Biochemist: The target is maleylpyruvate isomerase from Pseudonocardiaceae: MTIENAPIEAVFDAHRRLGTVIAGLTDDQVGEPSVLPGWTRGHVLAHIANVTTAMARQAENEGTKVEPYPGGRPARDAAIEADSGRSADEHRAAIDTAVTRLAKAWDGVRDWNAPVTYRDGTLRDTAYAVWREVEIHTFDLDLAPVRWSPEFCDHVVEFLAQRVPDGVRLTLVATDDSREWTLGSGEAVEVRGELNDIARWLAGREPKGTLTGEPPVLNPWL

The starting design is a nanobody: QVQLQESGGGLVQAGGSLRLSCAASGRTFLINAMGWFRQAPGKEREFVAAVGWFIPDTYYADSVKGRFTISRDNAKNTVFLQMNSLKPEDTAVYYCAGGLGLFKLNSESDVDYWGKGTQVTVSS

Computed backbone of the complex, before any changes:
Amino acid sequence: MTIENAPIEAVFDAHRRLGTVIAGLTDDQVGEPSVLPGWTRGHVLAHIANVTTAMARQAENEGTKVEPYPGGRPARDAAIEADSGRSADEHRAAIDTAVTRLAKAWDGVRDWNAPVTYRDGTLRDTAYAVWREVEIHTFDLDLAPVRWSPEFCDHVVEFLAQRVPDGVRLTLVATDDSREWTLGSGEAVEVRGELNDIARWLAGREPKGTLTGEPPVLNPWL
Amino acid sequence: QVQLQESGGGLVQAGGSLRLSCAASGRTFLINAMGWFRQAPGKEREFVAAVGWFIPDTYYADSVKGRFTISRDNAKNTVFLQMNSLKPEDTAVYYCAGGLGLFKLNSESDVDYWGKGTQVTVSS
């Protein structure tokens, strides 16, 4: 029996939530702005498909470090722009292709601790990366209400703890859940709010509800 | 992997009914859609019906609309095809199909897992 601690089911559940959100997407909606400056919904969808494919490529090459995007960041950015103008049906098809490839690649993984190029980490880290990319960018589409699971919010807080500025000891208190975190060190600051609003704020997205306390200005995201 | 097992085929007179079942086993959480294709002797396999597992869409081939109904039992990972008003033209091997894609299961290229098939024969 292989011991797995990668969020495999959570990632596929995230893609299914994306699928629900875009099942009725129209061509006109594809061309409309997302919550990300300068990106239409088509850009966001192209990125989701391409990052899912890039992480499938990591799993397909288990045991050999390969670049997630052949041609590096310029090629990645060019592909997003080129693919952004797809029709809604073409975007849905591209996501189906990417999800199918990921599922087959992950079924073949033998060692989730295998080293990868991505952040000099492990194959498991690429699964967490896909999870973040799909969940957060489904929100960025601005097509439907999005609610992140408590487990995803845990991951967001842990992954983005580095955004706490130097000299701040930040206590995060969920008002609709028992969760609480203390991050960083220095002057004590408390931020309170619903769990999803805390996670959205850490991810650089506007919370739907009110955060109380004195939320600090966060360091840039990687 | 995923395994698909059909049952419920057989011989029936024109105008009659049959109900096909297909049970999925293995890593069933990977399946986003299930459905049915059929292949008559000497013909290419053709789409019959599909239902999404998480996006609740049903699709039917034009030749079966109004006569066939696809349904599912999520607790048993099972899909059913209720076939009414059967015609001799419905005679075929019926294959259960499973797909990993989120949106469509209406062509052979969409299918990732096939059952072994069950024979349906409609006599005049």

How does it sit?

Structural biologist: The structures, and the effects judged at their interfaces, are computed rather than measured. Numbering runs sequentially along each chain. The nanobody's three loops lie against target helices. CDR1 meets target Ile8, Glu9, Phe12 and Arg16, while CDR2 covers target Arg16, Gly19 and Thr20. CDR3 spans from that region to the target helix carrying Asp96 and Thr100.

Biochemist: What does the first substitution, binder Lys104 to Thr in CDR3, do?

Structural biologist: The predicted effect is strongly negative. The lysine only grazes target Asp96, yet with threonine the nanobody cannot be placed reliably. So slight a contact doesn't explain the loss.

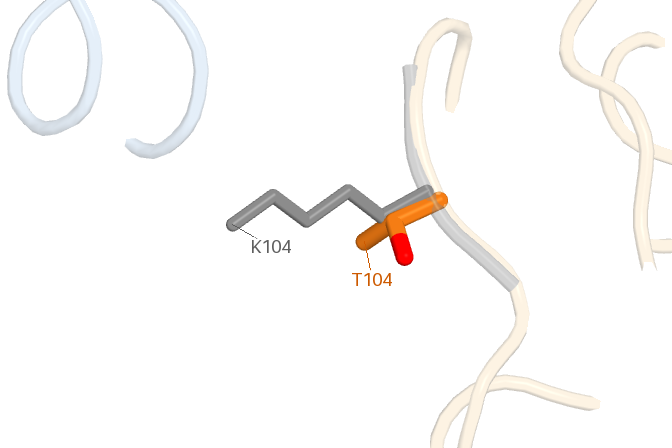
Binder Lys104 to Thr, with the old side chain gray and the new orange; target residues, blue in close-ups, are too distant to appear here. Dashes in these pictures mark polar contacts in a single prediction; only those that persist from model to model count as bonds in the text.

Biochemist: And Phe29 to Tyr in CDR1?

Structural biologist: That is predicted to be neutral, so the starting design remains the incumbent. Either ring rests against target Ile8 and Glu9, and the backbone keeps its hydrogen bond to target Arg16.

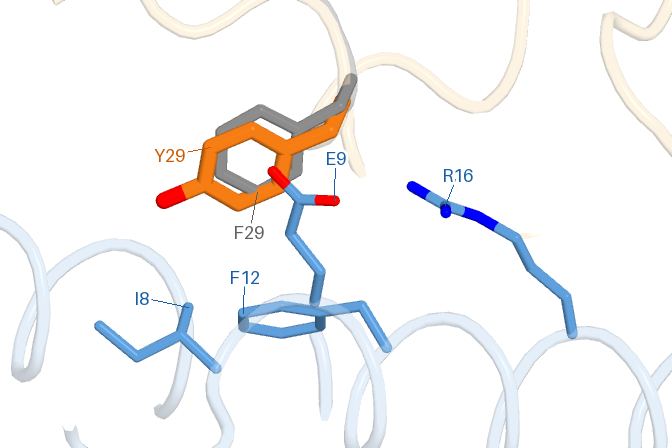
Phe29 to Tyr, with target Ile8, Glu9, Phe12 and Arg16.

Biochemist: What about Trp53 to Leu in CDR2?

Structural biologist: The predicted effect is positive, and Leu53 is carried forward. Neither residue makes lasting contact with the target, so the smaller side chain may act through the loop's shape.

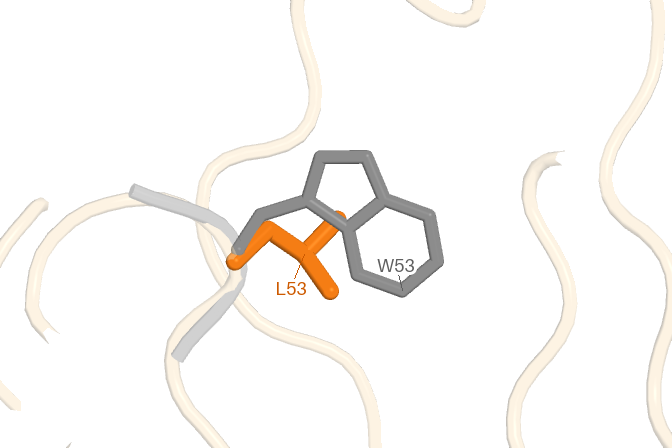
Trp53 to Leu, with no target residue close enough to draw.

Biochemist: Next door, Phe54 to Glu?

Structural biologist: Here the prediction is negative. Both side chains lie against target Arg16, but glutamate forms no salt bridge, and binder Phe103 loses contact with target Ile95. An aromatic face may suit this arginine better than an opposite charge does.

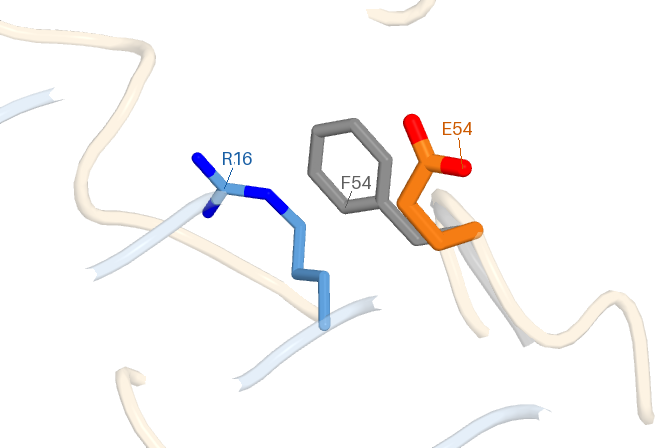
Phe54 to Glu, with target Arg16.

Biochemist: How does Asn32 to Glu in CDR1 fare?

Structural biologist: It has a strongly negative predicted effect. Asparagine hydrogen-bonds to target Arg16, whereas glutamate presses against it and forms a salt bridge. Binder Phe103 again loses target Ile95. Perhaps the ion pair cannot repay the cost of stripping water from the new charge.

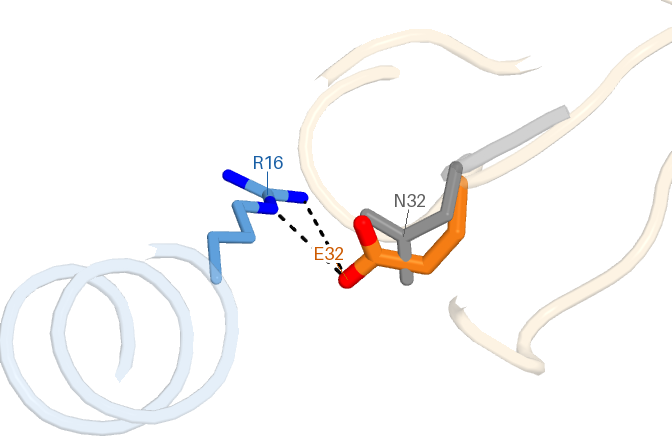
Asn32 to Glu, with target Arg16.

Biochemist: And Phe29 to Gly?

Structural biologist: The effect is predicted to be negative. The backbone hydrogen bond to target Arg16 survives, but the incumbent's ring contacts with target Glu9, Phe12 and Arg16 vanish, as does binder Phe103's contact with target Ile95. The ring seems to contribute useful packing.

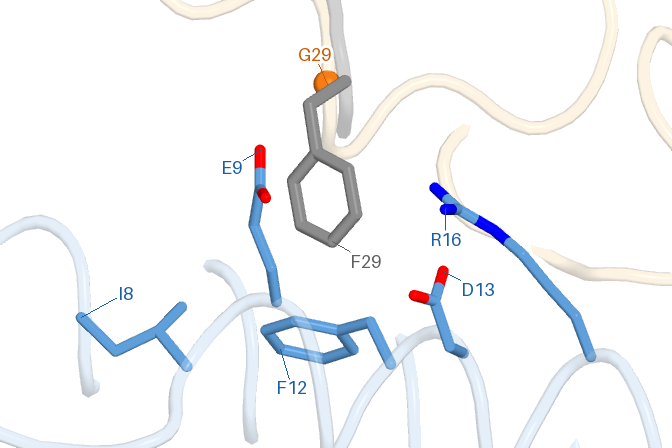
Phe29 to Gly, with target Ile8, Glu9, Phe12, Asp13 and Arg16.

Biochemist: What happens with Leu30 to Asp, also in CDR1?

Structural biologist: The prediction is essentially unchanged, and leucine stays. Both residues touch target Phe12, which suggests that this contact tolerates quite different chemistry.

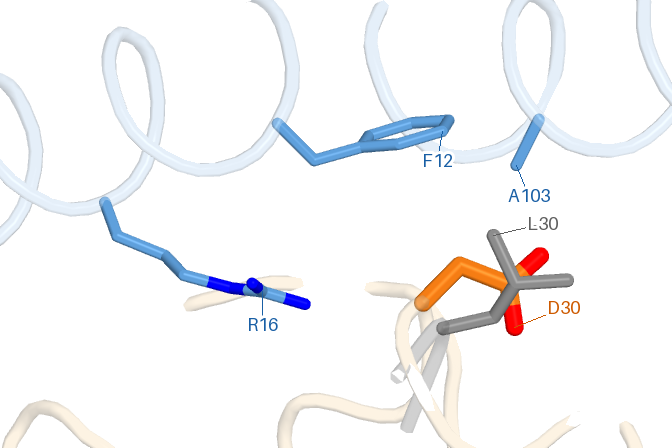
Leu30 to Asp, with target Phe12, Arg16 and Ala103.

Biochemist: In CDR3, Leu100 to Tyr?

Structural biologist: Its predicted effect is negative. Both sit against target Thr100, Ala103 and Lys104, so the contacts offer no clear reason. The more compact leucine may fit that helix surface better.

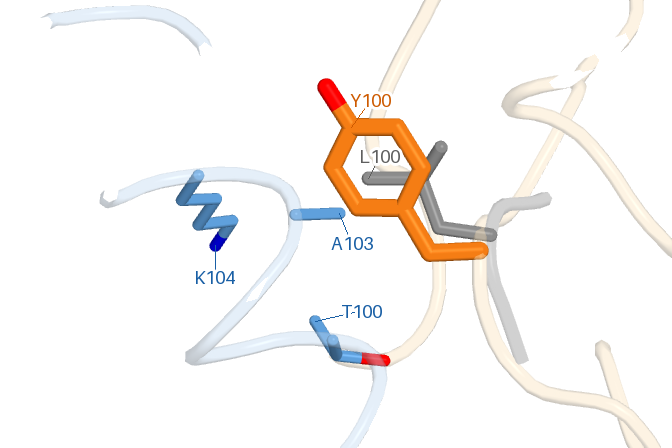
Leu100 to Tyr, with target Thr100, Ala103 and Lys104.

Biochemist: What about Asn32 to Glu together with Phe103 to Arg in CDR3?

Structural biologist: This round is predicted to be strongly negative, with no dependable placement on the target. In the incumbent, Asn32 hydrogen-bonds to target Arg16, and Phe103 nestles among target Gly19, Ile22, Arg92, Ile95 and Asp96. A charge may suit that partly nonpolar site poorly, but Glu32 was already very unfavorable alone, so the arginine's share is unknown.

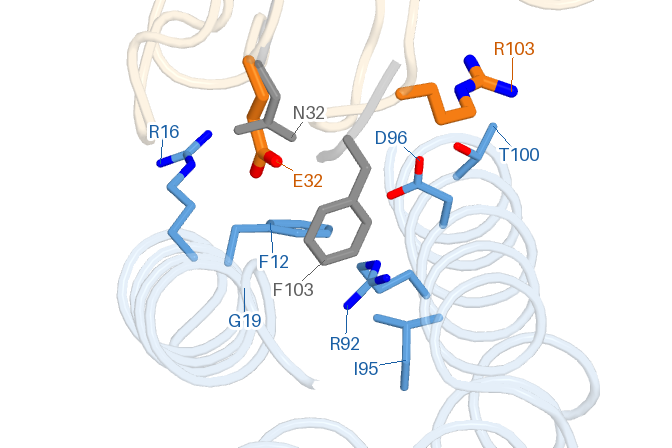
Asn32 to Glu and Phe103 to Arg, overlaid on the earlier design's pose, with target residues including Arg16, Gly19, Arg92 and Asp96.

Biochemist: And Ile31 to Leu in CDR1?

Structural biologist: A large negative effect is predicted. Isoleucine merely brushes target Arg16, yet its isomer leaves the nanobody's position uncertain. The contacts don't account for that.

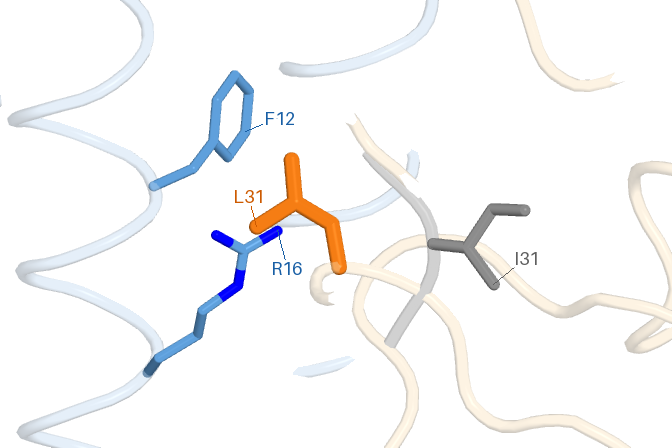
Ile31 to Leu, overlaid on the earlier design's pose, with target Phe12 and Arg16.

Biochemist: What comes of pairing Phe29 to Tyr with Asp57 to Lys in CDR2?

Structural biologist: The predicted effect is positive, and both enter the incumbent. Where Phe29 lay against target Glu9, Phe12 and Arg16, Tyr29 lies against Ile8 and Glu9, keeping the backbone bond to Arg16. Binder position 57 reverses charge with no persistent target contact before or after. Tyr29 alone was neutral, which hints at a role for Lys57, but that was before Leu53, so neither can take sole credit.

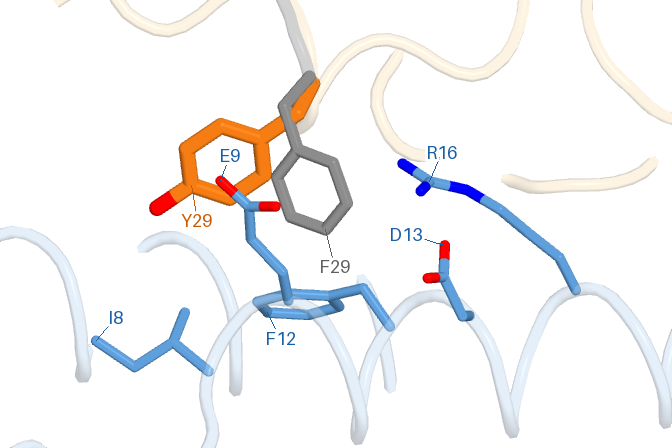
Phe29 to Tyr, with target Ile8, Glu9, Phe12, Asp13 and Arg16.

Biochemist: How does Ile31 to Leu fare on this incumbent?

Structural biologist: Now the predicted effect is neutral, and isoleucine is retained. Either residue just skims target Arg16. The contrast with the earlier attempt suggests that a substitution's effect can depend on the surrounding sequence.

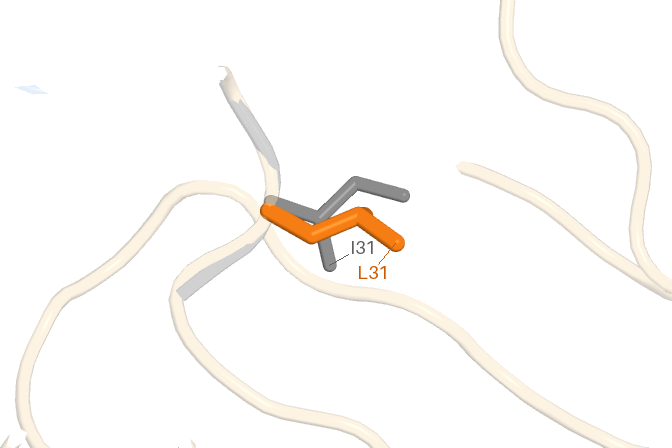
Ile31 to Leu, with no target residue near enough to show.

Biochemist: And Phe103 to Tyr?

Structural biologist: That comes out negative in the prediction. Tyrosine gains a hydrogen bond to the backbone of target Gly19 and touches target Ala23, but gives up target Ile22 and Ile95 and its own backbone bond to target Asp96. Elsewhere, binder Tyr29 gains target Phe12, while binder Ile55 and Leu100 lose target Gly19 and Ala103, respectively. Accommodating the hydroxyl probably draws the ring out of its nonpolar seat.

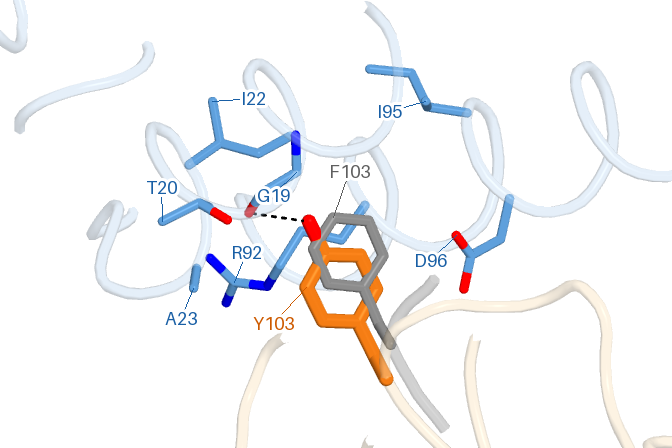
Phe103 to Tyr, with target residues including Gly19, Ile22, Ala23, Ile95 and Asp96.

Biochemist: What about Gly52 to Ile in CDR2?

Structural biologist: A positive effect is predicted, and Ile52 is kept. Neither residue steadily engages the target, but contacts shift elsewhere. Binder Tyr29, Asn32 and Phe54 gain packing against target Phe12, Arg16 and Gly19, respectively, while binder Ile55 loses target Gly19 and Phe103 loses target Ile95. Replacing flexible glycine with a branched residue may brace the loop.

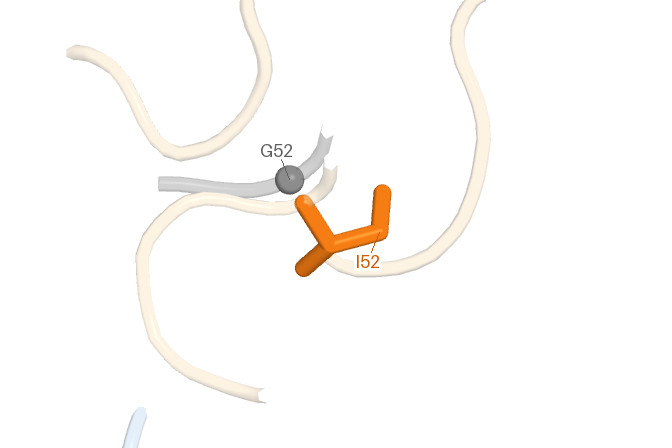
Gly52 to Ile, with no target residue within drawing range.

Biochemist: And Phe54 to Leu combined with Phe103 to Tyr?

Structural biologist: Together their predicted effect is strongly negative. Leu54 keeps target Arg16 and Gly19 and adds Thr20, which binder Ile55 loses. Tyr103 again trades target Ile22 and the backbone bond to Asp96 for Ala23 and a bond to Gly19. Binder Leu102 shifts its packing from target His15 to Asp96. Tyr103 was unfavorable before, but Leu54's own effect is not isolated.

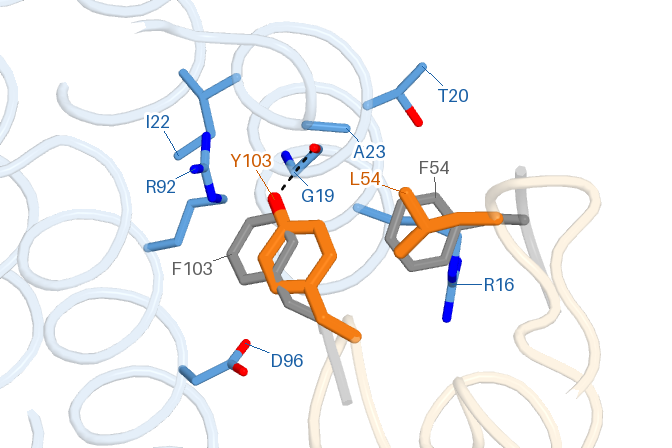
Phe54 to Leu and Phe103 to Tyr, with target residues including Arg16, Gly19, Thr20, Ile22 and Asp96.

Biochemist: What does Leu102 to Ile in CDR3 do?

Structural biologist: The predicted effect is negative. Isoleucine keeps target His15 and Val99 and the backbone bond to Asp96, but no longer reaches Arg16. Binder Phe54 loses target Gly19, although binder Ile55 and Phe103 gain target Ala23 and Ile95, respectively. Branching nearer the backbone may fit less well between the helices.

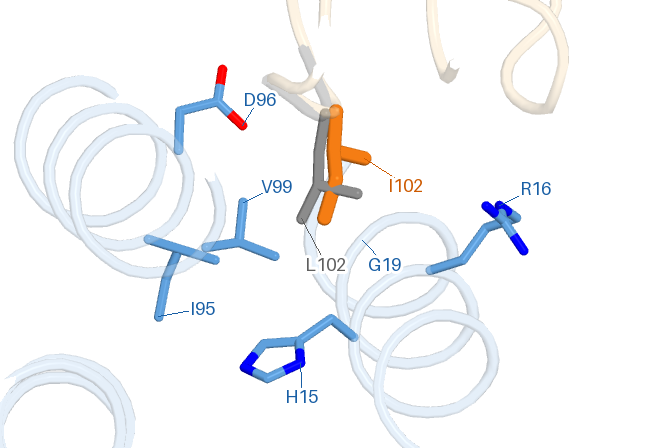
Leu102 to Ile, with target residues including His15, Arg16, Asp96 and Val99.

Biochemist: Which design is best overall?

Structural biologist: The one carrying Phe29 to Tyr, Gly52 to Ile, Trp53 to Leu and Asp57 to Lys. Against the start, the predicted effect is strongly positive, and the interface is modelled with confidence.

Its sequence is: QVQLQESGGGLVQAGGSLRLSCAASGRTYLINAMGWFRQAPGKEREFVAAVILFIPKTYYADSVKGRFTISRDNAKNTVFLQMNSLKPEDTAVYYCAGGLGLFKLNSESDVDYWGKGTQVTVSS

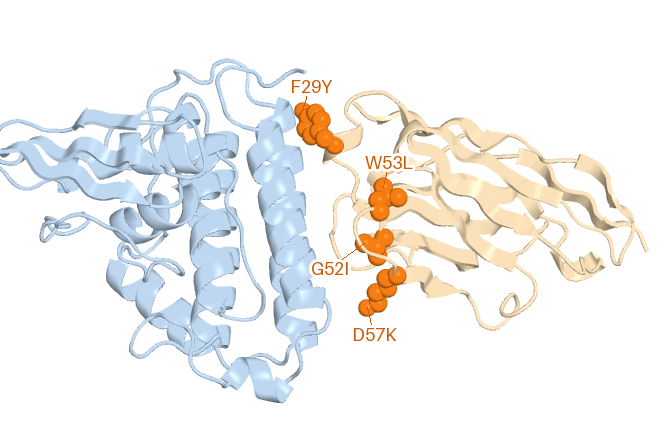
The final complex, with the target pale blue, the binder pale orange and the side chains that differ from the start as orange spheres.

Biochemist: So what does this target want from a binder?

Structural biologist: The predictions favor surrounding target Arg16 with a neutral hydrogen-bonding Asn32, an aromatic Phe54 and the backbone of binder position 29, where a ring also covers target Ile8, Glu9 and Phe12. In CDR3 they favor leucines at 100 and 102 and phenylalanine at 103, with the backbones of the latter two bonding to target Asp96. Binder Arg27 and Asp112 add salt bridges to target Asp107 and Lys104, though neither was varied. Behind the interface, aliphatic side chains at binder 52 and 53 help without steady target contact.

The predictions disfavor glutamate at binder 32 or 54, glycine at 29, tyrosine at 100 or 103, isoleucine at 102 and threonine at 104. On this surface, they favor preserving close packing and existing hydrogen bonds over adding a new polar contact.